# Swaps at a nanobody interface on a putative nickel-responsive regulator

## The surface and the starting design

The surface covered by the binder is built from two helices of the target and the loops beside them. It is rich in acidic side chains, with greasy patches between them and a few basic residues at the edges. The target is a putative nickel-responsive regulator from the Asgard group, and the chain shown may be only one domain of it. The binder is a nanobody, a single antibody domain that reaches its target mostly through three loops, CDR1, CDR2 and CDR3. Every structure and every outcome below is computed, and none has been measured.

Target sequence: MNENFQRFSVSLPKRLLEEFDQVIKKLGMSRSDAIRKAMRDYIIRNTKLLTPMEGIVVGSITLILDHEQKHGILDELNELQHQHLEIINASLHIHLNETDCMLVLPVRGNAQKIKDLSITLQAMPEIKELKLTLVSAGEKLE

Starting nanobody sequence: DVQLVESGGGLVQPGGSLRLSCAASESVFRLGPMAWYRQGPGEQRELVAVITSRGHTAYADSVKGRFTISRDNAKNMVYLLMSNLRPEDTAVYYCNRVSGEPWGQGTQVTVSS

This is the structural model for those sequences.
């Protein structure tokens, strides 16, 4: 027996289970693997709204920013990235129009540090939109 | 070469006020956002407030409207004005760069009647 595993059961509509099984069959997943992933995705999605996450995560911070005030925001973003090299491995900068840019920051590292980084970015008035997308990276399930 | 000295903590009654100060080395302070964090007994250190190099601020929900972060770039100082303090605000308070290391010794704030 696996000492770190628990079993439970649920009741659910037959149609929902049939649709779920069809999808996971096409993806080559077992029911158990698919449920674990769905639960983890649900936890991540709701935990960032309710409680701090822990551990190592992988994801991205996507920003839409107005760089018409050319010097303040770009200098501060550059410095912030330099201060967080352990969690920011790259940046993708895309011109959307004459005044707006999209910046994509792939991130990997401590979940709380990444959340703190996103809070700092949201304090900047040039940031029109910020989307933080995180998934767990540190746990392997056999 | 990284130095952070927090001060201004103490014992205060609920509803009271305190002003924390942080002296940071120029290498920590320059061009970067600064923050106050706190760590209660048996808890993880959590972000309380952040201030960018240009003075824009954000706060944890639990302290919004009660705490004010500010900075003096000429003196390499960061401040946290805490008002309407509650027992839940009892913690060791630390300043740093956002997600920075190493940490200073912190300053203890205790709110009790």
């Amino acid at each position: 027996m696996n000492e770190n595993f628990q079993r439970f059961s649920v009741s659910l509509p037959k149609r929902l289970l049939e649709e779920f099984d069809q999808v996971i069959k096409k993806l080559g997943m077992s029911r158990s693997d698919a449920i674990r992933k769905a639960m983890r995705d649900y936890i991540i999605r709701n935990t960032k709204l309710l409680t701090p996450m822990e551990g190592i995560v992988v994801g991205s911070i996507t920003l839409i920013l107005d760089h018409e005030q050319k010097h303040g925001i770009l200098d501060e973003l550059n410095e912030l990235q330099h201060q967080h090299l352990e969690i920011i491995n790259a940046s993708l900068h895309i011109h959307l129009n004459e005044t707006d840019c999209m910046l994509v920051l792939p991130v990997r590292g401590n979940a709380q540090k990444i959340k703190d980084l996103s809070i700092t970015l949201q304090a900047m008035p040039e940031i029109k939109e910020l989307k933080l997308t995180l998934v767990s990276a540190g746990e392997k399930l056999e | 070469d990284v130095q952070l000295v927090e001060s201004g903590g103490g014992l205060v009654q609920p509803g009271g006020s305190l002003r924390l100060s942080c002296a940071a080395s120029e290498s920590v302070f320059r061009l970067g956002p600064m923050a106050w964090y706190r760590q209660g007994p048996g808890e993880q250190r959590e972000l309380v407030a952040v201030i960018t190099s240009r003075g824009h601020t954000a706060y944890a929900d639990s302290v919004k409207g009660r705490f004010t972060i500010s900075r003096d770039n000429a003196k390499n100082m960061v401040y946290l004005l805490m008002s309407n303090l509650r027992p839940e605000d009892t913690a060791v308070y630390y300043c740093n760069r956002v997600s920075g290391e190493p940490w200073g010794q912190g300053t203890q704030v205790t709110v009790s009647s």

Residues are numbered sequentially along each chain, not by an antibody scheme. On the target, one helix offers I73, D75, E76, E79, L80, Q83 and H84, and the other offers K113, D116, I119, T120 and A123. Loops add E54, K70, H71, G72, E86, M124, P125 and E126.

In the starting model, L31 and P33 of CDR1 lie against E79, L80 and T120 of the target. In CDR2, V50 meets T120, T52 and S53 hydrogen-bond to E76, R54 forms salt bridges with E76 and E126, and H56 sits on P125. V98 and S99 of CDR3 reach D116, T120 and K113, while framework residues Q44 and L47 touch E54, D116 and I119. Each mutant below is compared with the working design, meaning the best one so far.

## G to K at position 32 with S to R at position 53

The first mutant carries two swaps. G32, in CDR1, has only a marginal contact with target residue Q83. S53, in CDR2, hydrogen-bonds to E76 through both its backbone and its side chain.

The pair outperforms the start in silico by a large margin and becomes the working design. K32 now rests against Q83, while R53 lies along E76 and forms a salt bridge with E79. A positive charge facing acidic residues probably helps, but the two swaps came together and neither can be given the credit alone.

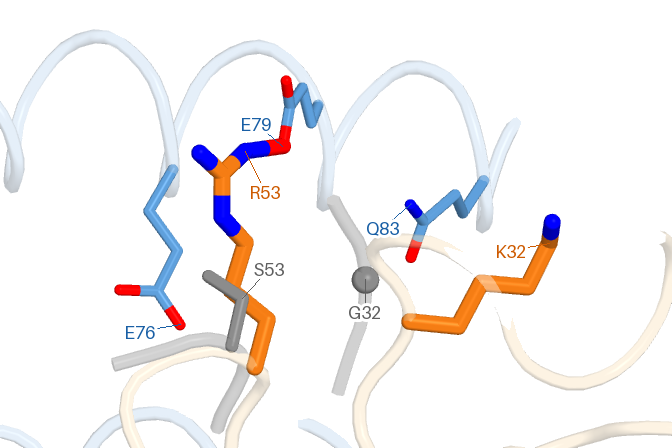
G to K at position 32 and S to R at position 53, with the old side chains in gray, the new ones in orange and target residues E76, E79 and Q83 in blue. Here and below, any dashes link polar atoms that lie close in one sampled model; the discussion ignores those that don't recur across predictions.

## V to Y at position 98

V98 belongs to CDR3, where its compact, greasy side chain sits against D116 of the target. The swap puts a much larger aromatic residue with a hydroxyl group in its place.

This mutant is strongly disfavored by the calculation, and V98 stays. The model no longer settles on a trustworthy placement, so there are no new contacts to interpret. The likeliest reason is size: tyrosine may be too bulky for the space valine fills.

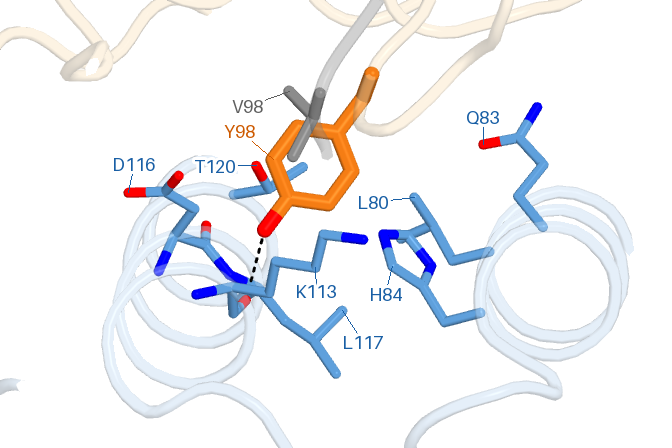
V to Y at position 98, shown with target residues including H84, K113, D116 and T120.

## T to I at position 52

T52 sits in CDR2, against M124 of the target. Isoleucine is greasier and lacks threonine's hydroxyl.

The mutant comes out behind in the prediction, and the working design keeps T52. I52 does touch more of the target, reaching E76, A123 and M124, and V50 and A58 gain contacts with I119 and A123. Yet P33 loses L80, Y37 loses its hydrogen bond to D116, and V98 leaves D116. The extra greasy contact apparently does not repay those losses.

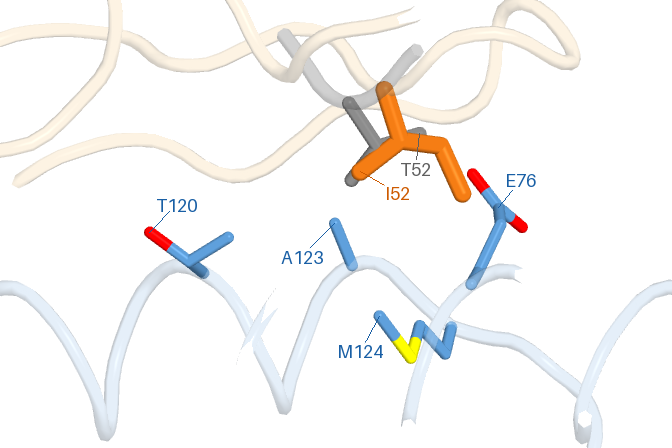
T to I at position 52, shown with target residues E76, T120, A123 and M124.

## H to Q at position 56

H56, near the end of CDR2, lies against A123 and P125 of the target. Glutamine is also polar but has no ring.

The swap is expected to hurt, and H56 is retained. Q56 keeps the same two neighbors, so the contacts do not explain the result. Losing an aromatic ring beside P125 is one possible cause.

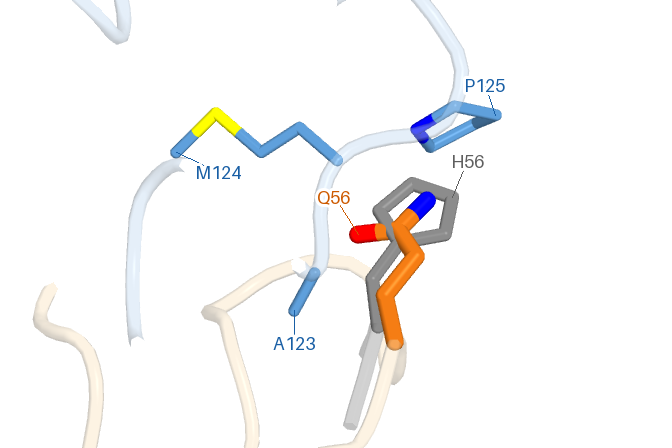
H to Q at position 56, shown with target residues A123, M124 and P125.

## P to Y at position 33 with V to I at position 50

P33 of CDR1 sits against L80 and T120 of the target, and V50 of CDR2 also meets T120. Both swaps add bulk, far more of it at position 33.

The double mutant falls far behind in the prediction, so neither swap is carried forward. No dependable placement emerges, and the contacts cannot be read. Crowding around T120 is a reasonable suspicion, though the pair does not show which swap is responsible.

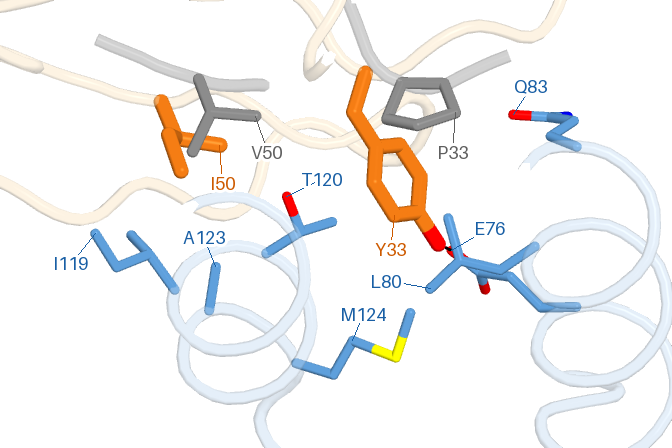
P to Y at position 33 and V to I at position 50, shown with target residues including L80, I119 and T120.

## R to G at position 54

R54 is in CDR2. It lies along E76 and forms salt bridges with two acidic target residues, E76 and E126. Glycine has no side chain to offer either of them.

The calculation disfavors this mutant heavily, and R54 stays. The modelled complex loses its confident arrangement. The likely reason is the loss of a positive charge between two negative ones.

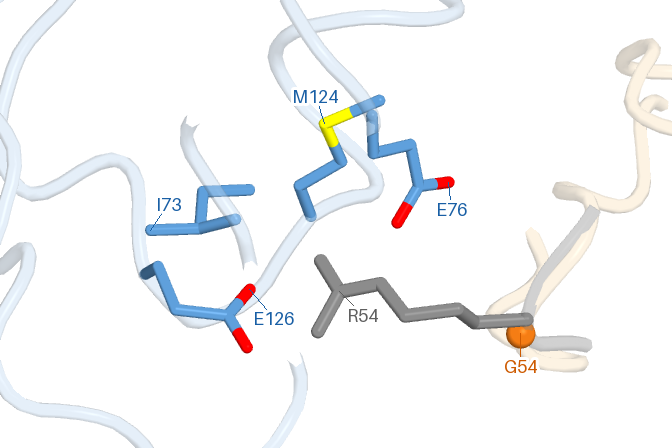
R to G at position 54, shown with target residues I73, E76, M124 and E126.

## A to D at position 58

A58, at the far end of CDR2, has only slight contact with I119 and A123 of the target. Aspartate brings a negative charge to that spot.

The mutant underperforms in silico, and A58 is kept. D58 grazes the same two residues, and the one new contact is distant, between framework residue Q44 and P52 of the target. The contacts explain little, but a charged group is a plausible misfit beside two nonpolar side chains.

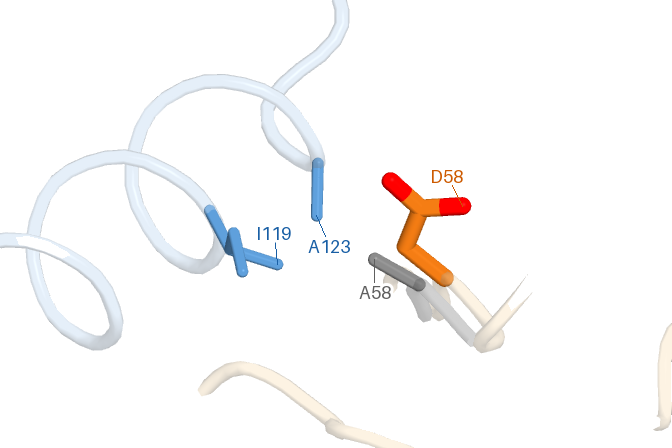
A to D at position 58, shown with target residues I119 and A123.

## K to W at position 32

K32, in CDR1, rests against Q83 of the target. Tryptophan trades its flexible, charged chain for a large aromatic one.

In the prediction the two designs are about level, so the working design keeps K32. W32 covers Q83 as well. Around it, the backbones of R53 and V98 gain hydrogen bonds to E76 and H84, and R54 touches I73, with no clear net benefit. It seems that a sizeable side chain can cover Q83 with or without a charge.

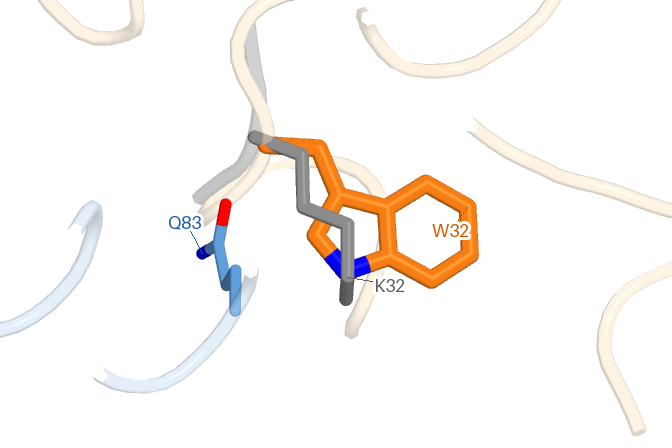
K to W at position 32, shown with target residue Q83.

## R to L at position 54

The next swap returns to R54 and its salt bridges with E76 and E126. Leucine still has a substantial side chain, but a greasy and uncharged one.

This mutant trails the working design by a wide margin in the calculation, and R54 remains. Again there is no reliable placement to examine. Bulk without charge does not appear to be enough beside these acids.

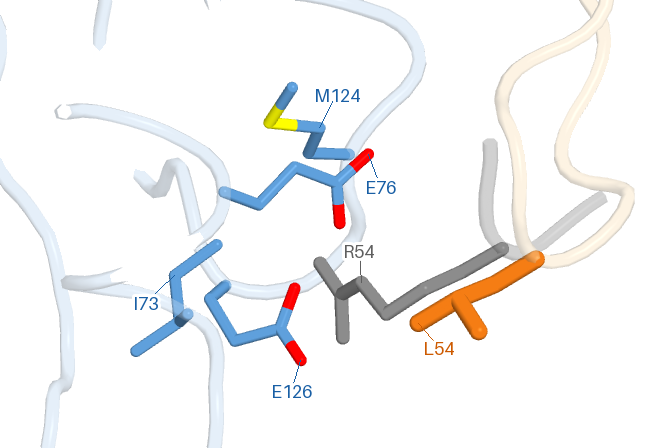
R to L at position 54, shown with target residues I73, E76, M124 and E126.

## P to N at position 33 with V to Y at position 98

Here P33, against L80 and T120 of the target, becomes a polar residue, while V98, against D116, becomes tyrosine.

The pair is expected to hurt badly, and the working design is unchanged. The model offers no confident complex. Tyrosine at position 98 did just as poorly alone, so its bulk may account for much of this, and the separate effect of N33 stays unknown.

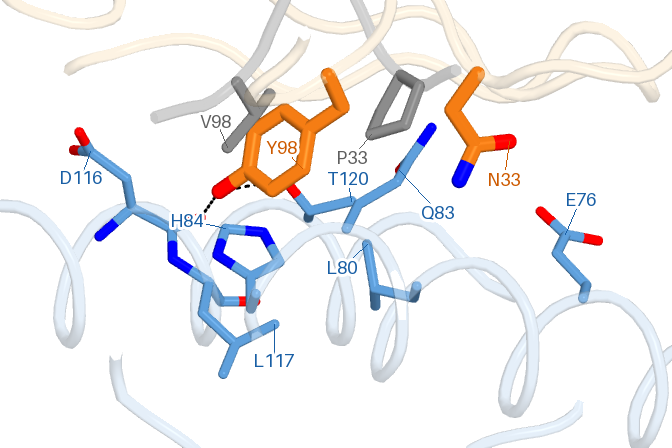
P to N at position 33 and V to Y at position 98, shown with target residues including L80, Q83, D116 and T120.

## R to A at position 54

Alanine at position 54 keeps only a stub of the side chain that joins E76 and E126 of the target.

The mutant comes out far behind in the prediction, and R54 is retained. The placement is once more too uncertain to read. As with glycine and leucine, the missing positive charge is the simplest explanation.

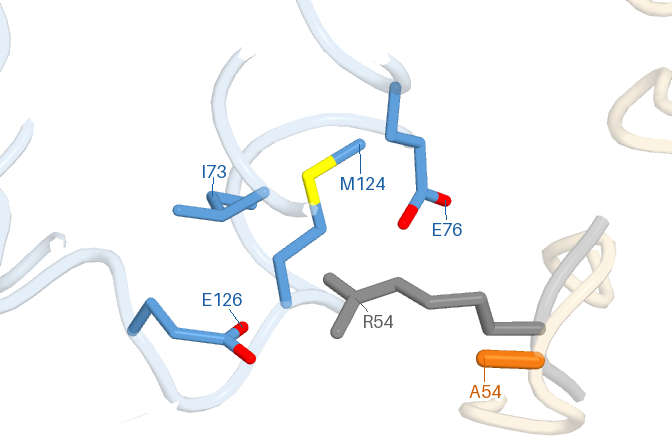
R to A at position 54, shown with target residues I73, E76, M124 and E126.

## P to I at position 33 with T to I at position 57

P33 sits on L80 and T120 of the target, while T57, in CDR2, only skims A123. Both become isoleucine.

The double mutant is disfavored by the calculation, and neither swap is carried forward. The nanobody shifts on the target. I33 keeps T120 but loses L80, and I57 still only skims A123. A58 gains I119, Q122 and A123, while Y37 and V98 lose D116 and T52 loses M124. A bulkier residue at position 33 may contribute to the shift, but the pair leaves this open.

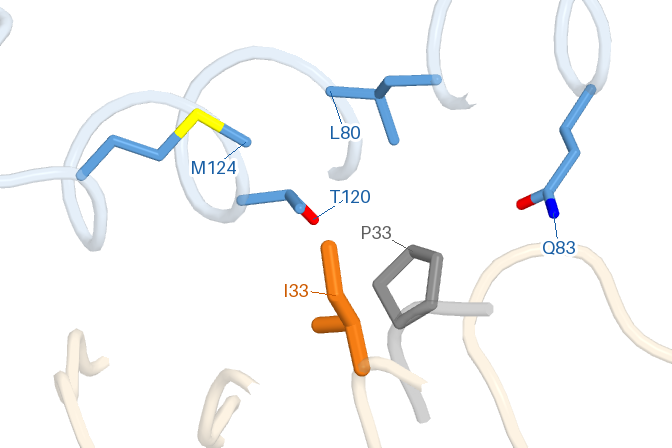
P to I at position 33, shown with target residues L80, Q83, T120 and M124.

## H to Y at position 56

H56 still lies against A123 and P125 of the target. Tyrosine keeps an aromatic ring, makes it larger and adds a hydroxyl.

This mutant comes out ahead in the prediction by a plain margin and becomes the working design. Y56 lies on P125, R54 now also reaches G72 and I73, and the backbone of R53 hydrogen-bonds to E76. A larger aromatic ring probably suits the proline.

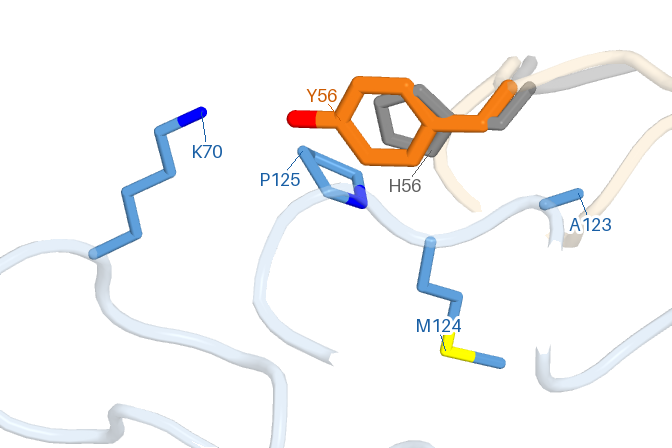
H to Y at position 56, shown with target residues K70, A123, M124 and P125.

## Y to W at position 56 with T to N at position 57

Y56 rests on P125 of the target, and T57 has slight contact with A123. The mutant places a still larger aromatic residue at position 56 and a more polar one at position 57.

The pair underperforms in silico, and Y56 and T57 stay. W56 touches more, meeting A123, M124 and P125, and N57 remains marginal, but R54 loses G72 and I73. Tryptophan's extra size may disturb its neighbor, although the part played by N57 cannot be separated.

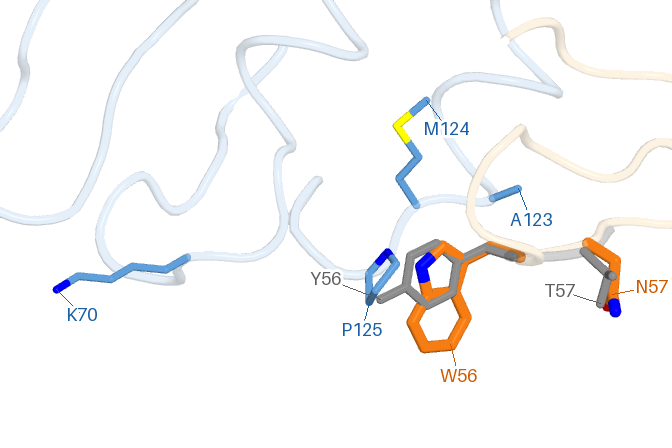
Y to W at position 56 and T to N at position 57, shown with target residues K70, A123, M124 and P125.

## P to A at position 33

P33 lies against L80 and T120 of the target. Alanine is smaller and lacks proline's rigid ring.

The swap is favored by the calculation, again by a plain margin, and A33 enters the working design. Its side chain gives up both old contacts, but its backbone hydrogen-bonds to Q83. T52 and the backbone of R54 gain hydrogen bonds to E76, at the cost of the L31 backbone bond to Q83 and T52's contact with M124. A small residue here probably lets the loops sit better.

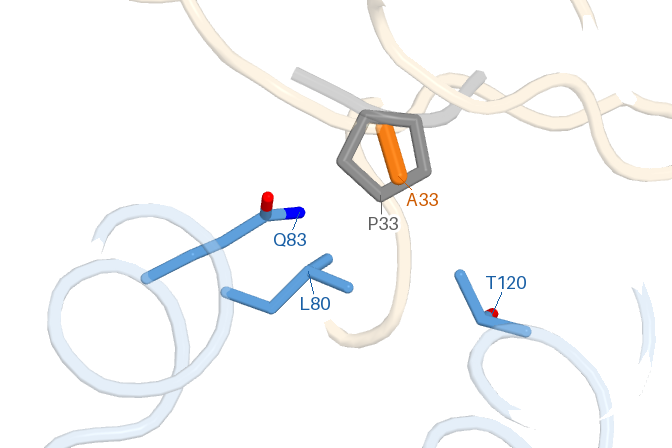
P to A at position 33, shown with target residues L80, Q83 and T120.

## R to K at position 54

In the current model, R54 touches G72, I73 and E76 of the target, hydrogen-bonds to E76 through its backbone, and forms salt bridges with E76 and E126. Lysine keeps the positive charge but carries a smaller charged group.

Even so, the mutant is expected to hurt severely, and R54 stays. K54 keeps only its contact along E76, with both salt bridges gone, while A58 gains A123. Charge alone seems insufficient; arginine's broader charged group appears better able to serve two acids.

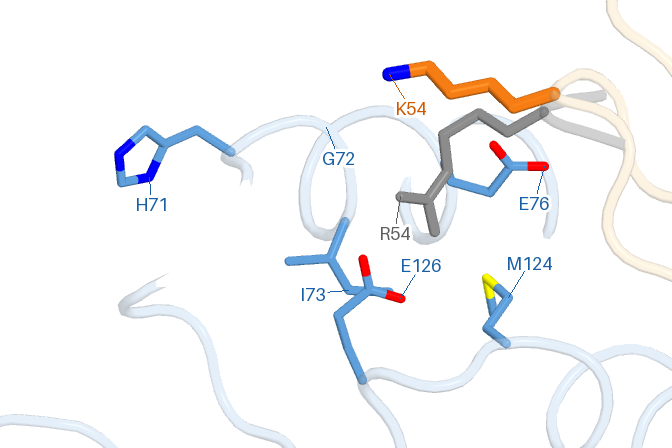
R to K at position 54, shown with target residues including G72, I73, E76 and E126.

## K to G at position 32 with A to S at position 58

K32 covers Q83 of the target, and A58 has slight contact with I119 and A123. Glycine removes the first side chain, and serine adds a hydroxyl to the second.

The pair comes out behind in the prediction, and both original residues are kept. G32 has almost no contact with Q83, and S58 is as marginal as A58 was. L31 loses E79, and R54 loses its backbone bond to E76 and its contact along that residue, while the backbone of V98 gains a bond to H84. Lost cover over Q83 is a likely factor, but the swaps are not separated.

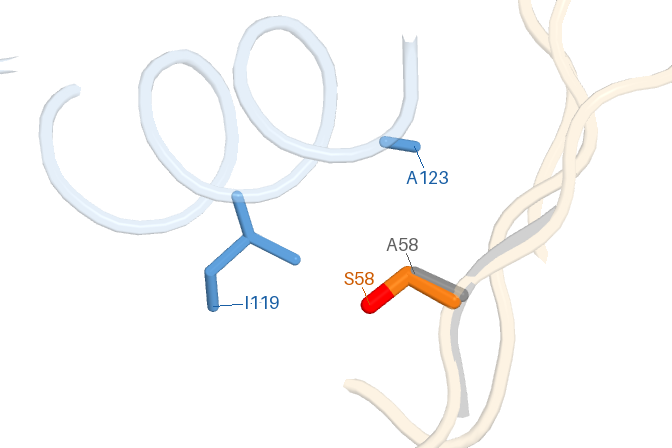
A to S at position 58, shown with target residues I119 and A123.

## The final design

The best design overall carries four swaps relative to the start: G to K at position 32, P to A at position 33, S to R at position 53 and H to Y at position 56. It is predicted to be far better than the starting nanobody, and its modelled interface is confident. Whether it binds in reality is unknown.

Final nanobody sequence: DVQLVESGGGLVQPGGSLRLSCAASESVFRLKAMAWYRQGPGEQRELVAVITRRGYTAYADSVKGRFTISRDNAKNMVYLLMSNLRPEDTAVYYCNRVSGEPWGQGTQVTVSS

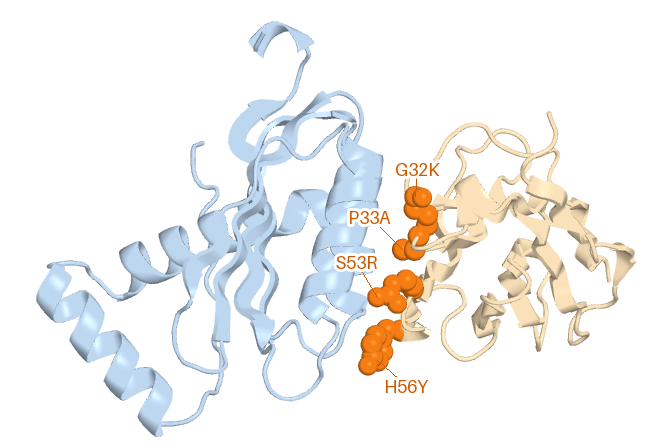
The whole final complex, with the target in pale blue, the nanobody in pale orange and the side chains that differ from the start as orange spheres.

## What this target wants from a binder

The predictions favor, above all, an arginine at position 54, placed between the target's E76 and E126. Glycine, alanine, leucine and lysine each fail there by a large margin, so neither bulk nor positive charge alone replaces it. An arginine at position 53, facing E76 and E79, fits the same acidic surface, but it was tested only together with K32.

Position 33 favors a small residue. Alanine improves on proline by itself, while tyrosine, asparagine and isoleucine all do worse, each alongside a second swap. Position 98 favors compact valine near D116, and tyrosine there is best avoided.

Position 56 favors tyrosine beside P125. Glutamine falls short of histidine, and tryptophan falls short of tyrosine, though only with N57 present. Position 32 favors a side chain large enough to cover Q83: lysine and tryptophan are about equal, and glycine does worse in a pair with S58.

Position 52 favors threonine over isoleucine, whose added contacts bring no gain. Position 58 favors alanine near I119 and A123. Aspartate is disfavored there, and the case against serine is weaker because it was tried only with G32.

Other contacts in the final model come from L31 on E79, Y37 on D116, L47 on I119, V50 on T120, and S99 and E101 on K113. Only V50 among these was changed, and never alone, so their importance is inferred from the model. The predictions favor keeping them, matching charge to the acidic helix, and avoiding bulk where the loops meet the target closely.